# Fitting a nanobody to the helices of ClpS

A phenylalanine juts from a helix of ClpS, the Clp protease adapter protein of *Clostridium acetobutylicum*. Its ring lies in a patch of hydrophobic side chains bordered by glutamates and lysines, and this patch was the target site for a nanobody.

Target sequence: MSLKTSFDENIKQKHKIEKPKMYKVILHNDDYTTMEFVIEILINVFNKVPANAVKITFDVHKNGIGIAGVYPYDIAATKINEVKKLAYKNGYPLKLTMGEV

Starting nanobody: EVQLLESGGGEVQPGGSLRLSCAASGFTDSDVLMSWYRQAPGKQREWVSTIVDEEDIAYAESVKGRFTISRDNAKNTLYLQMSSLRAEDTAVYYCARLEFYRSPSGRVKLRLVWGQGTLVTVKP

A model of the two together, with the target as the first chain:
């Protein structure tokens, strides 16, 4: 077993990623996470413009869920993990899931 | 500097109506989220209603069907039409708006800007 074989396979996978399956990141409403926190993560983690971040946050409150963005799997998982760490640090039970588009 | 000034409070009998206004000054962005909150004596401030635009409006369950939130962006004024008022609606009513600022690290942070409040008293 050699590092060259593993390295070549990783390079081929990177070139095939140009058209990956996409996943929507879903925010779920709860009674404890503040509106301000949700808006801040939408802007700072999901790169939403302020007006869109506010509307998504309102959708979460009104409809129970809102879409934070659509990304390839690894990017969606990374962003979900980043938000989970921030929520935990602030004591919020914010739930994020992903669904295949 | 953004300033919010509530008006329209007063005394009413049960079943009566009032219209509250909140005038905003020193502000140039009309698309931000605005809300009404209220604080009854001895209680925590509680959310009443929020408006983003005419399609995105939400109410606390206790006021649904009785209160109507609206805004006039040309006048930078938020309204709360209250009807079928009850004794439990007695409170100081506050308007609030979301304000964005950027921290030195470049992260966007939020705060609520509050008005001074207007007292609504529903007689027993």
């Amino acid at each position: 077993m050699s590092l060259k074989t593993s390295f070549d396979e990783n390079i081929k996978q990177k070139h095939k990623i140009e058209k990956p399956k996409m996943y929507k990141v879903i925010l779920h409403n709860d009674d404890y996470t503040t509106m301000e926190f949700v808006i801040e993560i939408l802007i700072n983690v999901f790169n939403k413009v302020p007006a869109n971040a506010v509307k998504i946050t309102f959708d979460v409150h009104k409809n129970g869920i809102g879409i934070a963005g659509v990304y390839p799997y690894d990017i969606a998982a990374t962003k979900i993990n980043e938000v989970k760490k921030l929520a935990y640090k602030n004591g919020y039970p914010l739930k994020l899931t992903m669904g295949e588009v | 500097e953004v300033q919010l000034l509530e008006s329209g409070g007063g005394e009413v009998q049960p079943g009566g109506s009032l219209r509250l206004s909140c005038a905003a000054s020193g502000f140039t962005d009309s698309d931000v989220l605005m809300s009404w909150y209220r604080q009854a004596p001895g209680k925590q401030r509680e959310w009443v209603s929020t408006i983003v635009d005419e399609e995105d409006i939400a109410y606390a369950e206790s006021v649904k069907g009785r209160f109507t939130i609206s805004r006039d962006n040309a006048k930078n004024t938020l309204y709360l039409q209250m009807s079928s008022l009850r004794a439990e609606d007695t409170a100081v009513y506050y308007c609030a708006r979301l304000e964005f600022y950027r921290s030195p690290s470049g992260r966007v942070k939020l705060r609520l800007v509050w008005g001074q409040g207007t007292l609504v008293t529903v007689k027993p």

Residues are numbered sequentially along each chain, without an antibody numbering scheme. All structures were models, and effects on binding were predicted by scoring them, with nothing measured.

At the start, the binder's CDR2 loop surrounded that phenylalanine, target Phe58, while CDR3 lay along the target from Glu36 to Asn44. Each design was made from the best design so far and compared with it.

## CDR2 beside target Lys55 and Phe58

Asp56Leu left the ranking about where it was. The binder's aspartate had formed a salt bridge with target Lys55 but sat near the like charge of target Asp59. Leucine kept only the contact with target Phe58, so lost attraction and relieved repulsion may have cancelled.

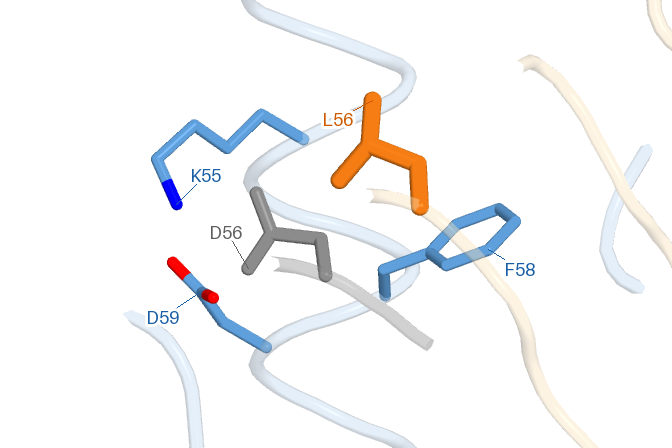
Asp56Leu beside target Lys55, Phe58 and Asp59, with the old side chain gray, the new one orange and target residues blue. Here and below, any dashes link polar atoms that lie close in one sampled model; the description keeps to bonds found in a majority of the models.

Ala58Gln + Arg107Ala + Val108Ser was a predicted loss. The original residues had touched target Phe58, His61, Ile43 and Asn44. The new design could not be placed reliably on ClpS, so contacts cannot explain the result.

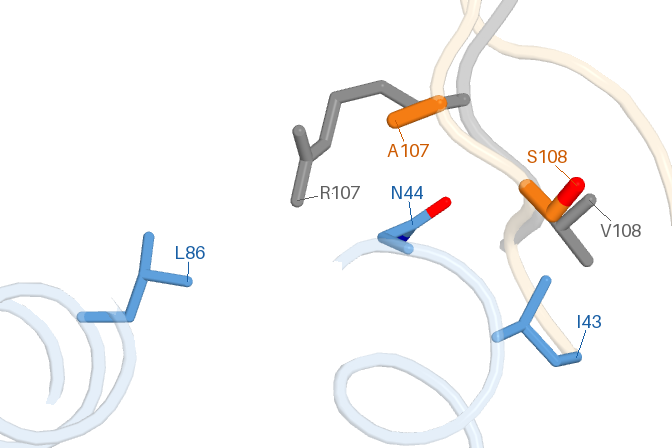
Val108Ser and Arg107Ala, with target Ile43, Asn44 and Leu86.

Ala58Leu + Val108Ile + Leu112Met ranked level with the start. The binder shifted, and its Leu58 reached target Lys55 in place of His61. Meanwhile, binder Ile108 lacked valine's contact with target Ile43, and the methionine only grazed target Glu36.

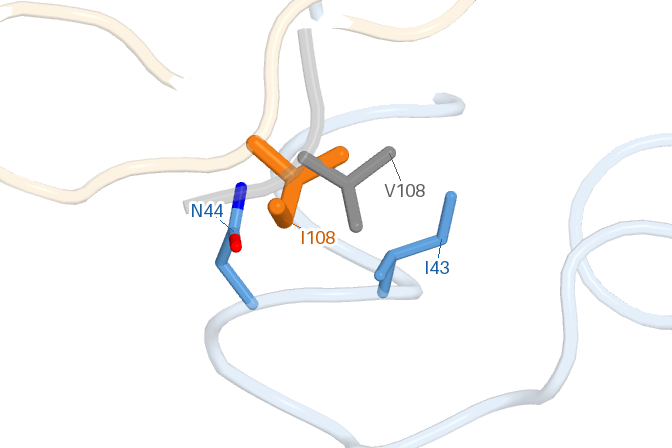
Val108Ile beside target Ile43 and Asn44.

## CDR3 along target Glu36 to Asn44

Arg107Thr + Val108Ile + Leu110Val brought a large predicted gain and became the best design so far. Binder Thr107 made less contact with target Asn44 than arginine had. The other two positions kept their packing partners and their backbone hydrogen bonds to target Asn44 and Glu40. The shorter valine may fit more comfortably against target Glu36, Ile39 and Glu40, but the contacts hardly differed and no single change can take the credit.

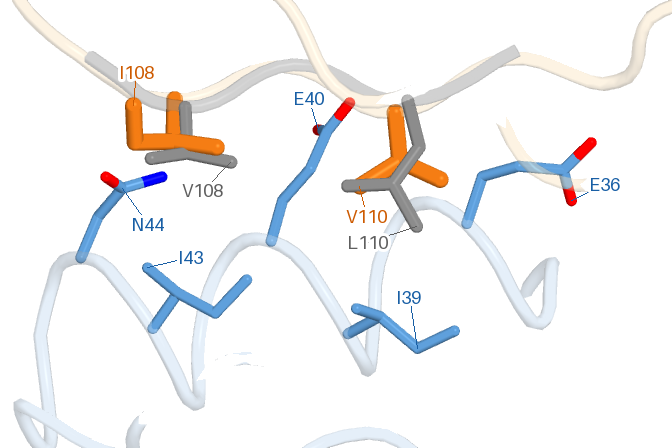
Leu110Val and Val108Ile, with target Glu36, Ile39, Glu40, Ile43 and Asn44.

## Around target Val54 and Phe58

Leu33Ile + Val52Leu + Ala58Leu ranked higher and was also carried forward. Binder Ile33 stayed on target Val54 but gave up target Met35. Binder Leu52 left target Phe58 to span Ala51, Val54 and Lys55 on the same helix, while binder Leu58 covered both target Lys55 and Phe58. A lysine's stem is hydrocarbon, so the longer side chains plausibly helped bury more nonpolar surface.

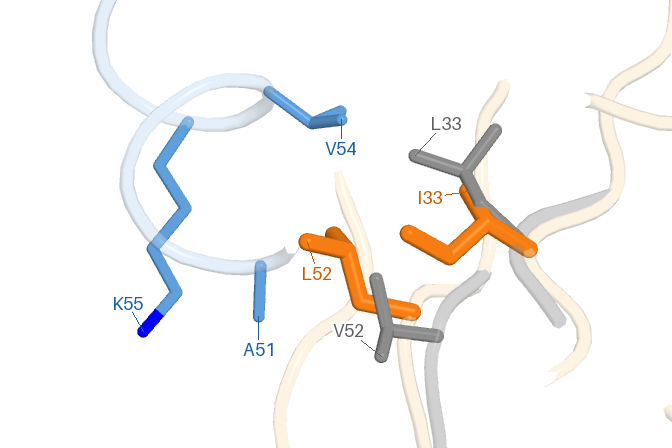
Val52Leu and Leu33Ile near target Ala51, Val54 and Lys55, with the old binder laid onto the new pose.

Asp56Tyr + Leu58Tyr + Ile108Ser made little difference by the score. Binder Tyr56 still leaned on target Lys55, without the salt bridge, and binder Tyr58 kept only target Phe58. Even serine preserved the contact with target Ile43 and the bond to target Asn44, as suits a hydrogen bond made through the backbone.

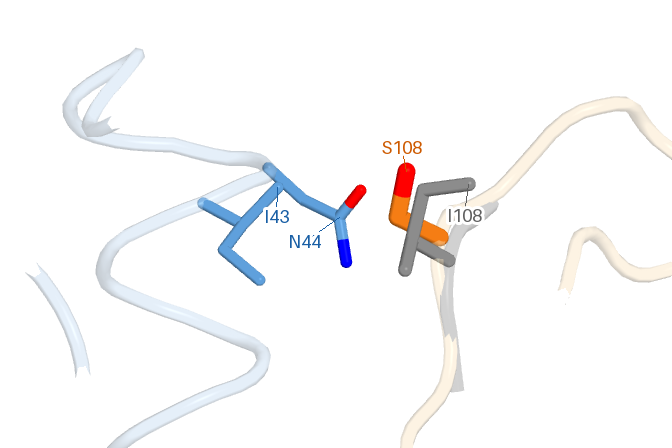
Ile108Ser beside target Ile43 and Asn44.

With Glu54Asp, the ranking held steady. The change shortened an acidic side chain, and neither version made lasting contact with ClpS.

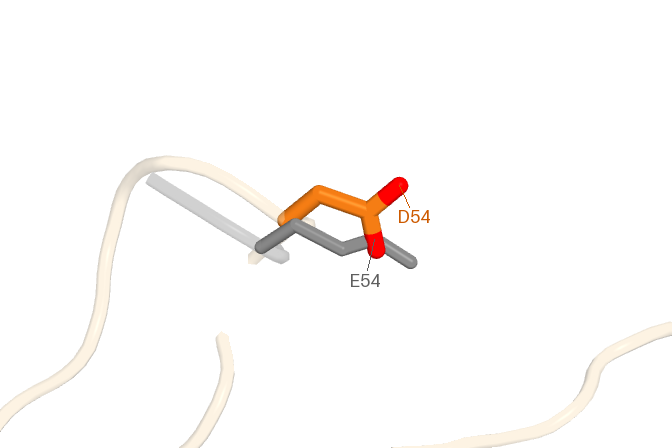
Glu54Asp, with no target residue near enough to draw.

Thr50Phe + Ile108Thr + Leu112Arg was inferior by the score. Binder Phe50 added target Met35 to threonine's contact with target Phe58, and binder Thr108 kept the existing contacts. The arginine formed a salt bridge with target Glu36 but lost leucine's packing against target Met35. Binder Trp47 also came off target Phe58, so disturbed packing may have outweighed the new charge pair.

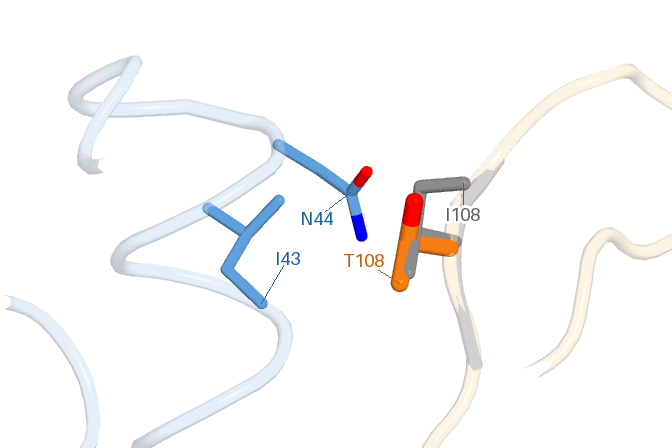
Ile108Thr beside target Ile43 and Asn44.

## The outer loops and target Met35

Asp29Phe + Ser103Gly + Ile108Val produced no clear predicted gain or loss. The first two positions had no steady hold on the target before or after. Valine met target Ile43 and Asn44 as isoleucine had, suggesting that the extra carbon mattered little.

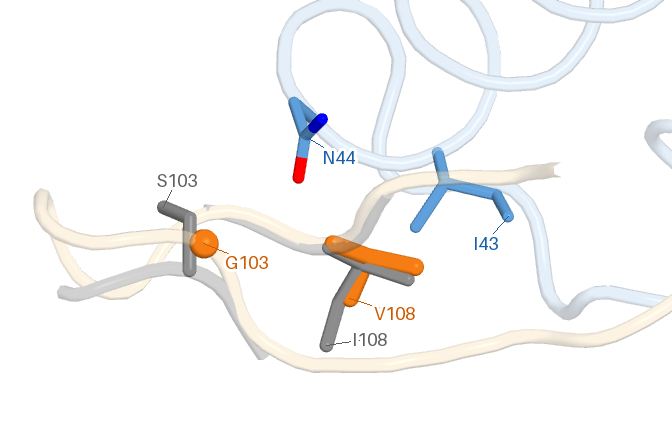
Ile108Val and Ser103Gly, with target Ile43 and Asn44.

Thr50Trp ranked lower. Threonine had touched only target Phe58, whereas tryptophan also reached target Met35 and Ile39. The binder shifted, however, taking its Trp47 off target Phe58 and its Leu52 off target Ala51 and Val54. The design with phenylalanine here had lost two of those same contacts, which suggests that a big ring at this position displaces its neighbours.

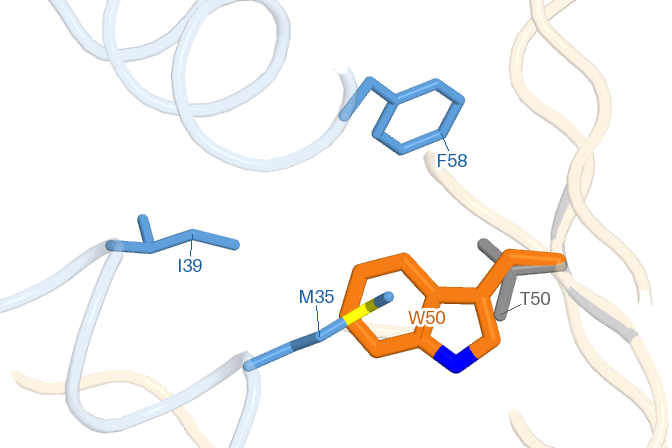
Thr50Trp near target Met35, Ile39 and Phe58, with the old binder laid onto the new pose.

Ser105Asp + Thr107Ile + Leu112Phe came out about even. Binder position 105 still had no steady partner, and position 107 still only brushed target Asn44. Phenylalanine took over leucine's contacts with target Met35 and Glu36.

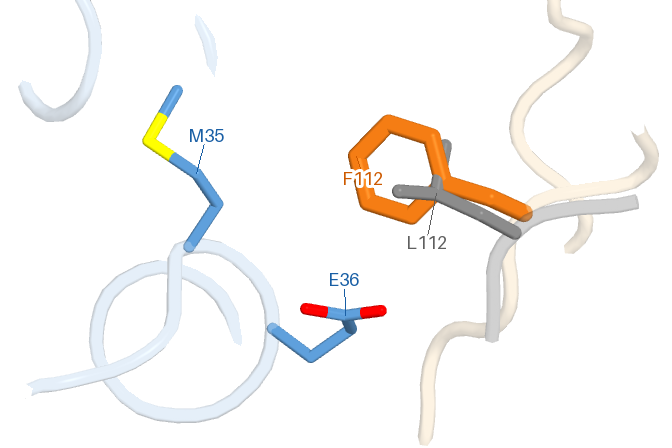
Leu112Phe beside target Met35 and Glu36.

## CDR3 around target Ile39 and Asn44

Thr107Gln did not move the ranking appreciably. Glutamine rested more fully against target Asn44, but elsewhere binder Thr50 lost touch with target Phe58, as did binder Leu52 with target Lys55.

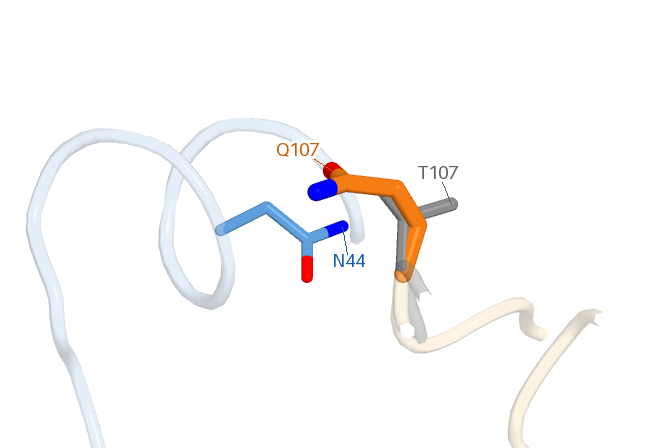
Thr107Gln beside target Asn44.

Leu98Trp gave a slight predicted gain and was kept. Leucine had touched target Ile39 and Val54, while tryptophan stretched from target Ile39 to Phe58. Its broad ring probably suited this hydrophobic surface, linking the two helices. Binder Ile33 also picked up target Ala51 and binder Phe100 reached target Ile39, although binder Leu112 let go of target Met35.

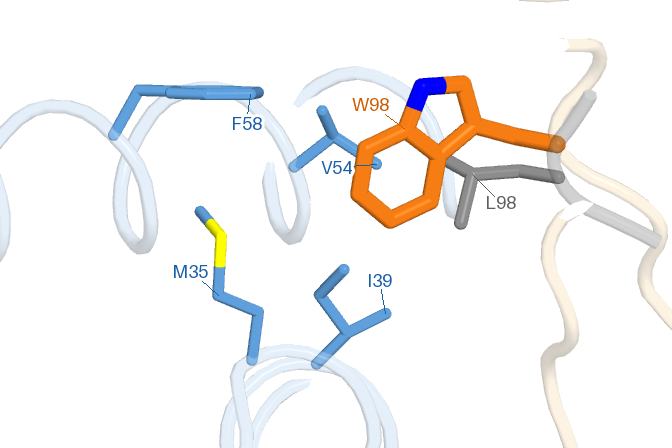
Leu98Trp among target Met35, Ile39, Val54 and Phe58.

Thr107Ile ranked alongside the best design so far. Threonine now lay against target Asn44 and isoleucine merely skimmed it, so that contact appeared to be worth little.

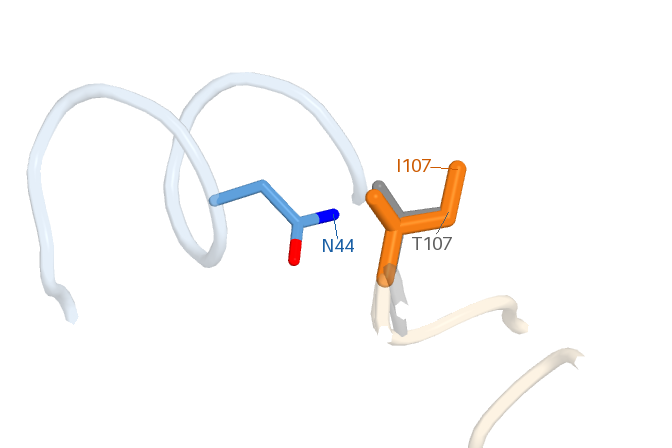
Thr107Ile beside target Asn44.

Asp56Tyr + Thr107His + Val110Arg was a large predicted loss. Binder Tyr56 exchanged a salt bridge for hydrogen bonds to target Asp59 and the backbone of target Lys55, and the histidine stayed against target Asn44. Binder Arg110 gained a salt bridge with target Glu36 and kept its backbone bond, but lost valine's packing against target Ile39 and Glu40.

Earlier designs had tolerated Tyr56 and several residues at binder position 107. That makes the lost packing at 110 the likeliest cause, though the arginine was never tried alone.

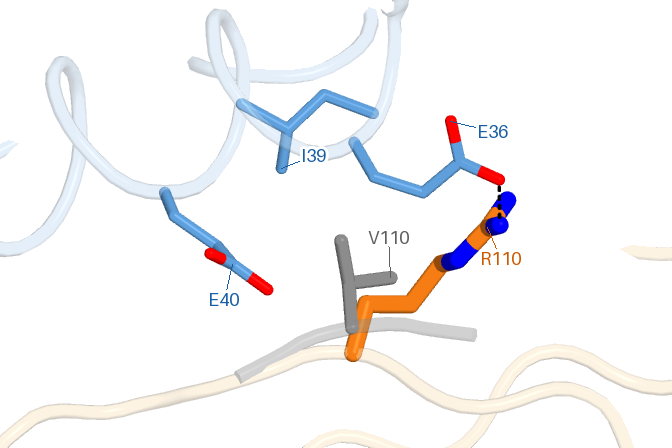
Val110Arg beside target Glu36, Ile39 and Glu40.

Lys109Ile was neutral by the score. Lysine's salt bridge with target Glu40 disappeared, and isoleucine scarcely reached that residue. Surface charge pairs compete with water, which may explain why this one was dispensable.

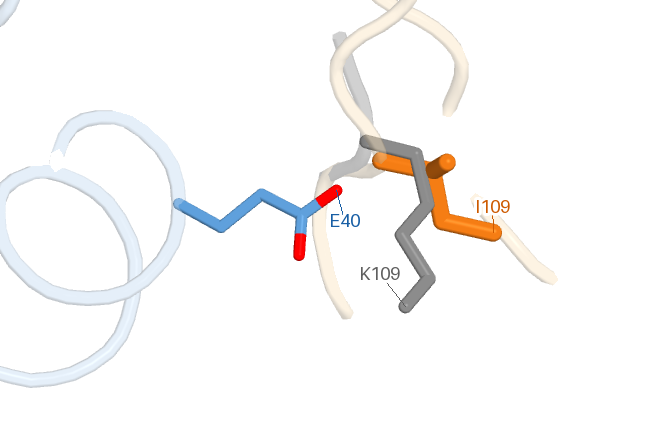
Lys109Ile beside target Glu40.

Phe100Met ended in a near tie. The ring had covered target Ile39, Ile43 and Pro50, and methionine kept only the proline. Binder Trp98 gained contacts with target Met35 and Glu36, perhaps compensating.

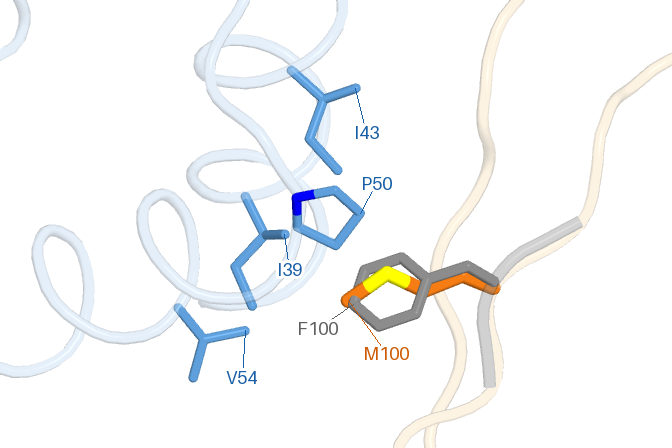
Phe100Met with target Ile39, Ile43, Pro50 and Val54.

## The whole interface

The best design overall carried Leu33Ile + Val52Leu + Ala58Leu + Leu98Trp + Arg107Thr + Val108Ile + Leu110Val. It ranked far higher than the start, and its interface was predicted with confidence.

Final nanobody: EVQLLESGGGEVQPGGSLRLSCAASGFTDSDVIMSWYRQAPGKQREWVSTILDEEDILYAESVKGRFTISRDNAKNTLYLQMSSLRAEDTAVYYCARWEFYRSPSGTIKVRLVWGQGTLVTVKP

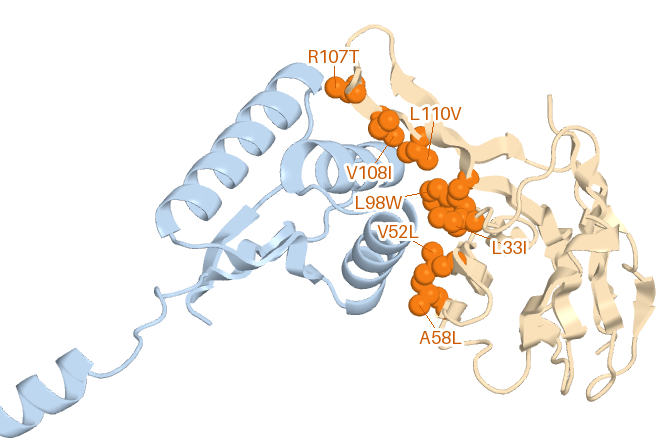
The final complex, with the target pale blue, the binder pale orange and side chains that differ from the start as orange spheres.

The predictions favored hydrophobic side chains sized to their places. Over target Ala51, Val54, Lys55 and Phe58, that meant the binder's aliphatic Ile33, Leu52 and Leu58, which succeeded as a group. Binder Trp47 and the small Thr50 also met target Phe58, and binder Trp98 added a little by bridging that ring and target Ile39.

Along the other helix, the models favored a CDR3 with compact, nonpolar Val110 and backbone hydrogen bonds from binder positions 108 and 110 to target Asn44 and Glu40. Side-chain identity appeared to matter less at binder positions 56, 107, 108 and 109.

The predictions argued against large rings at binder position 50 and, less directly, against arginine at 110 or 112. Designs that gave up a salt bridge could hold their rank, while both designs that traded hydrophobic packing for a new salt bridge to target Glu36 ranked lower.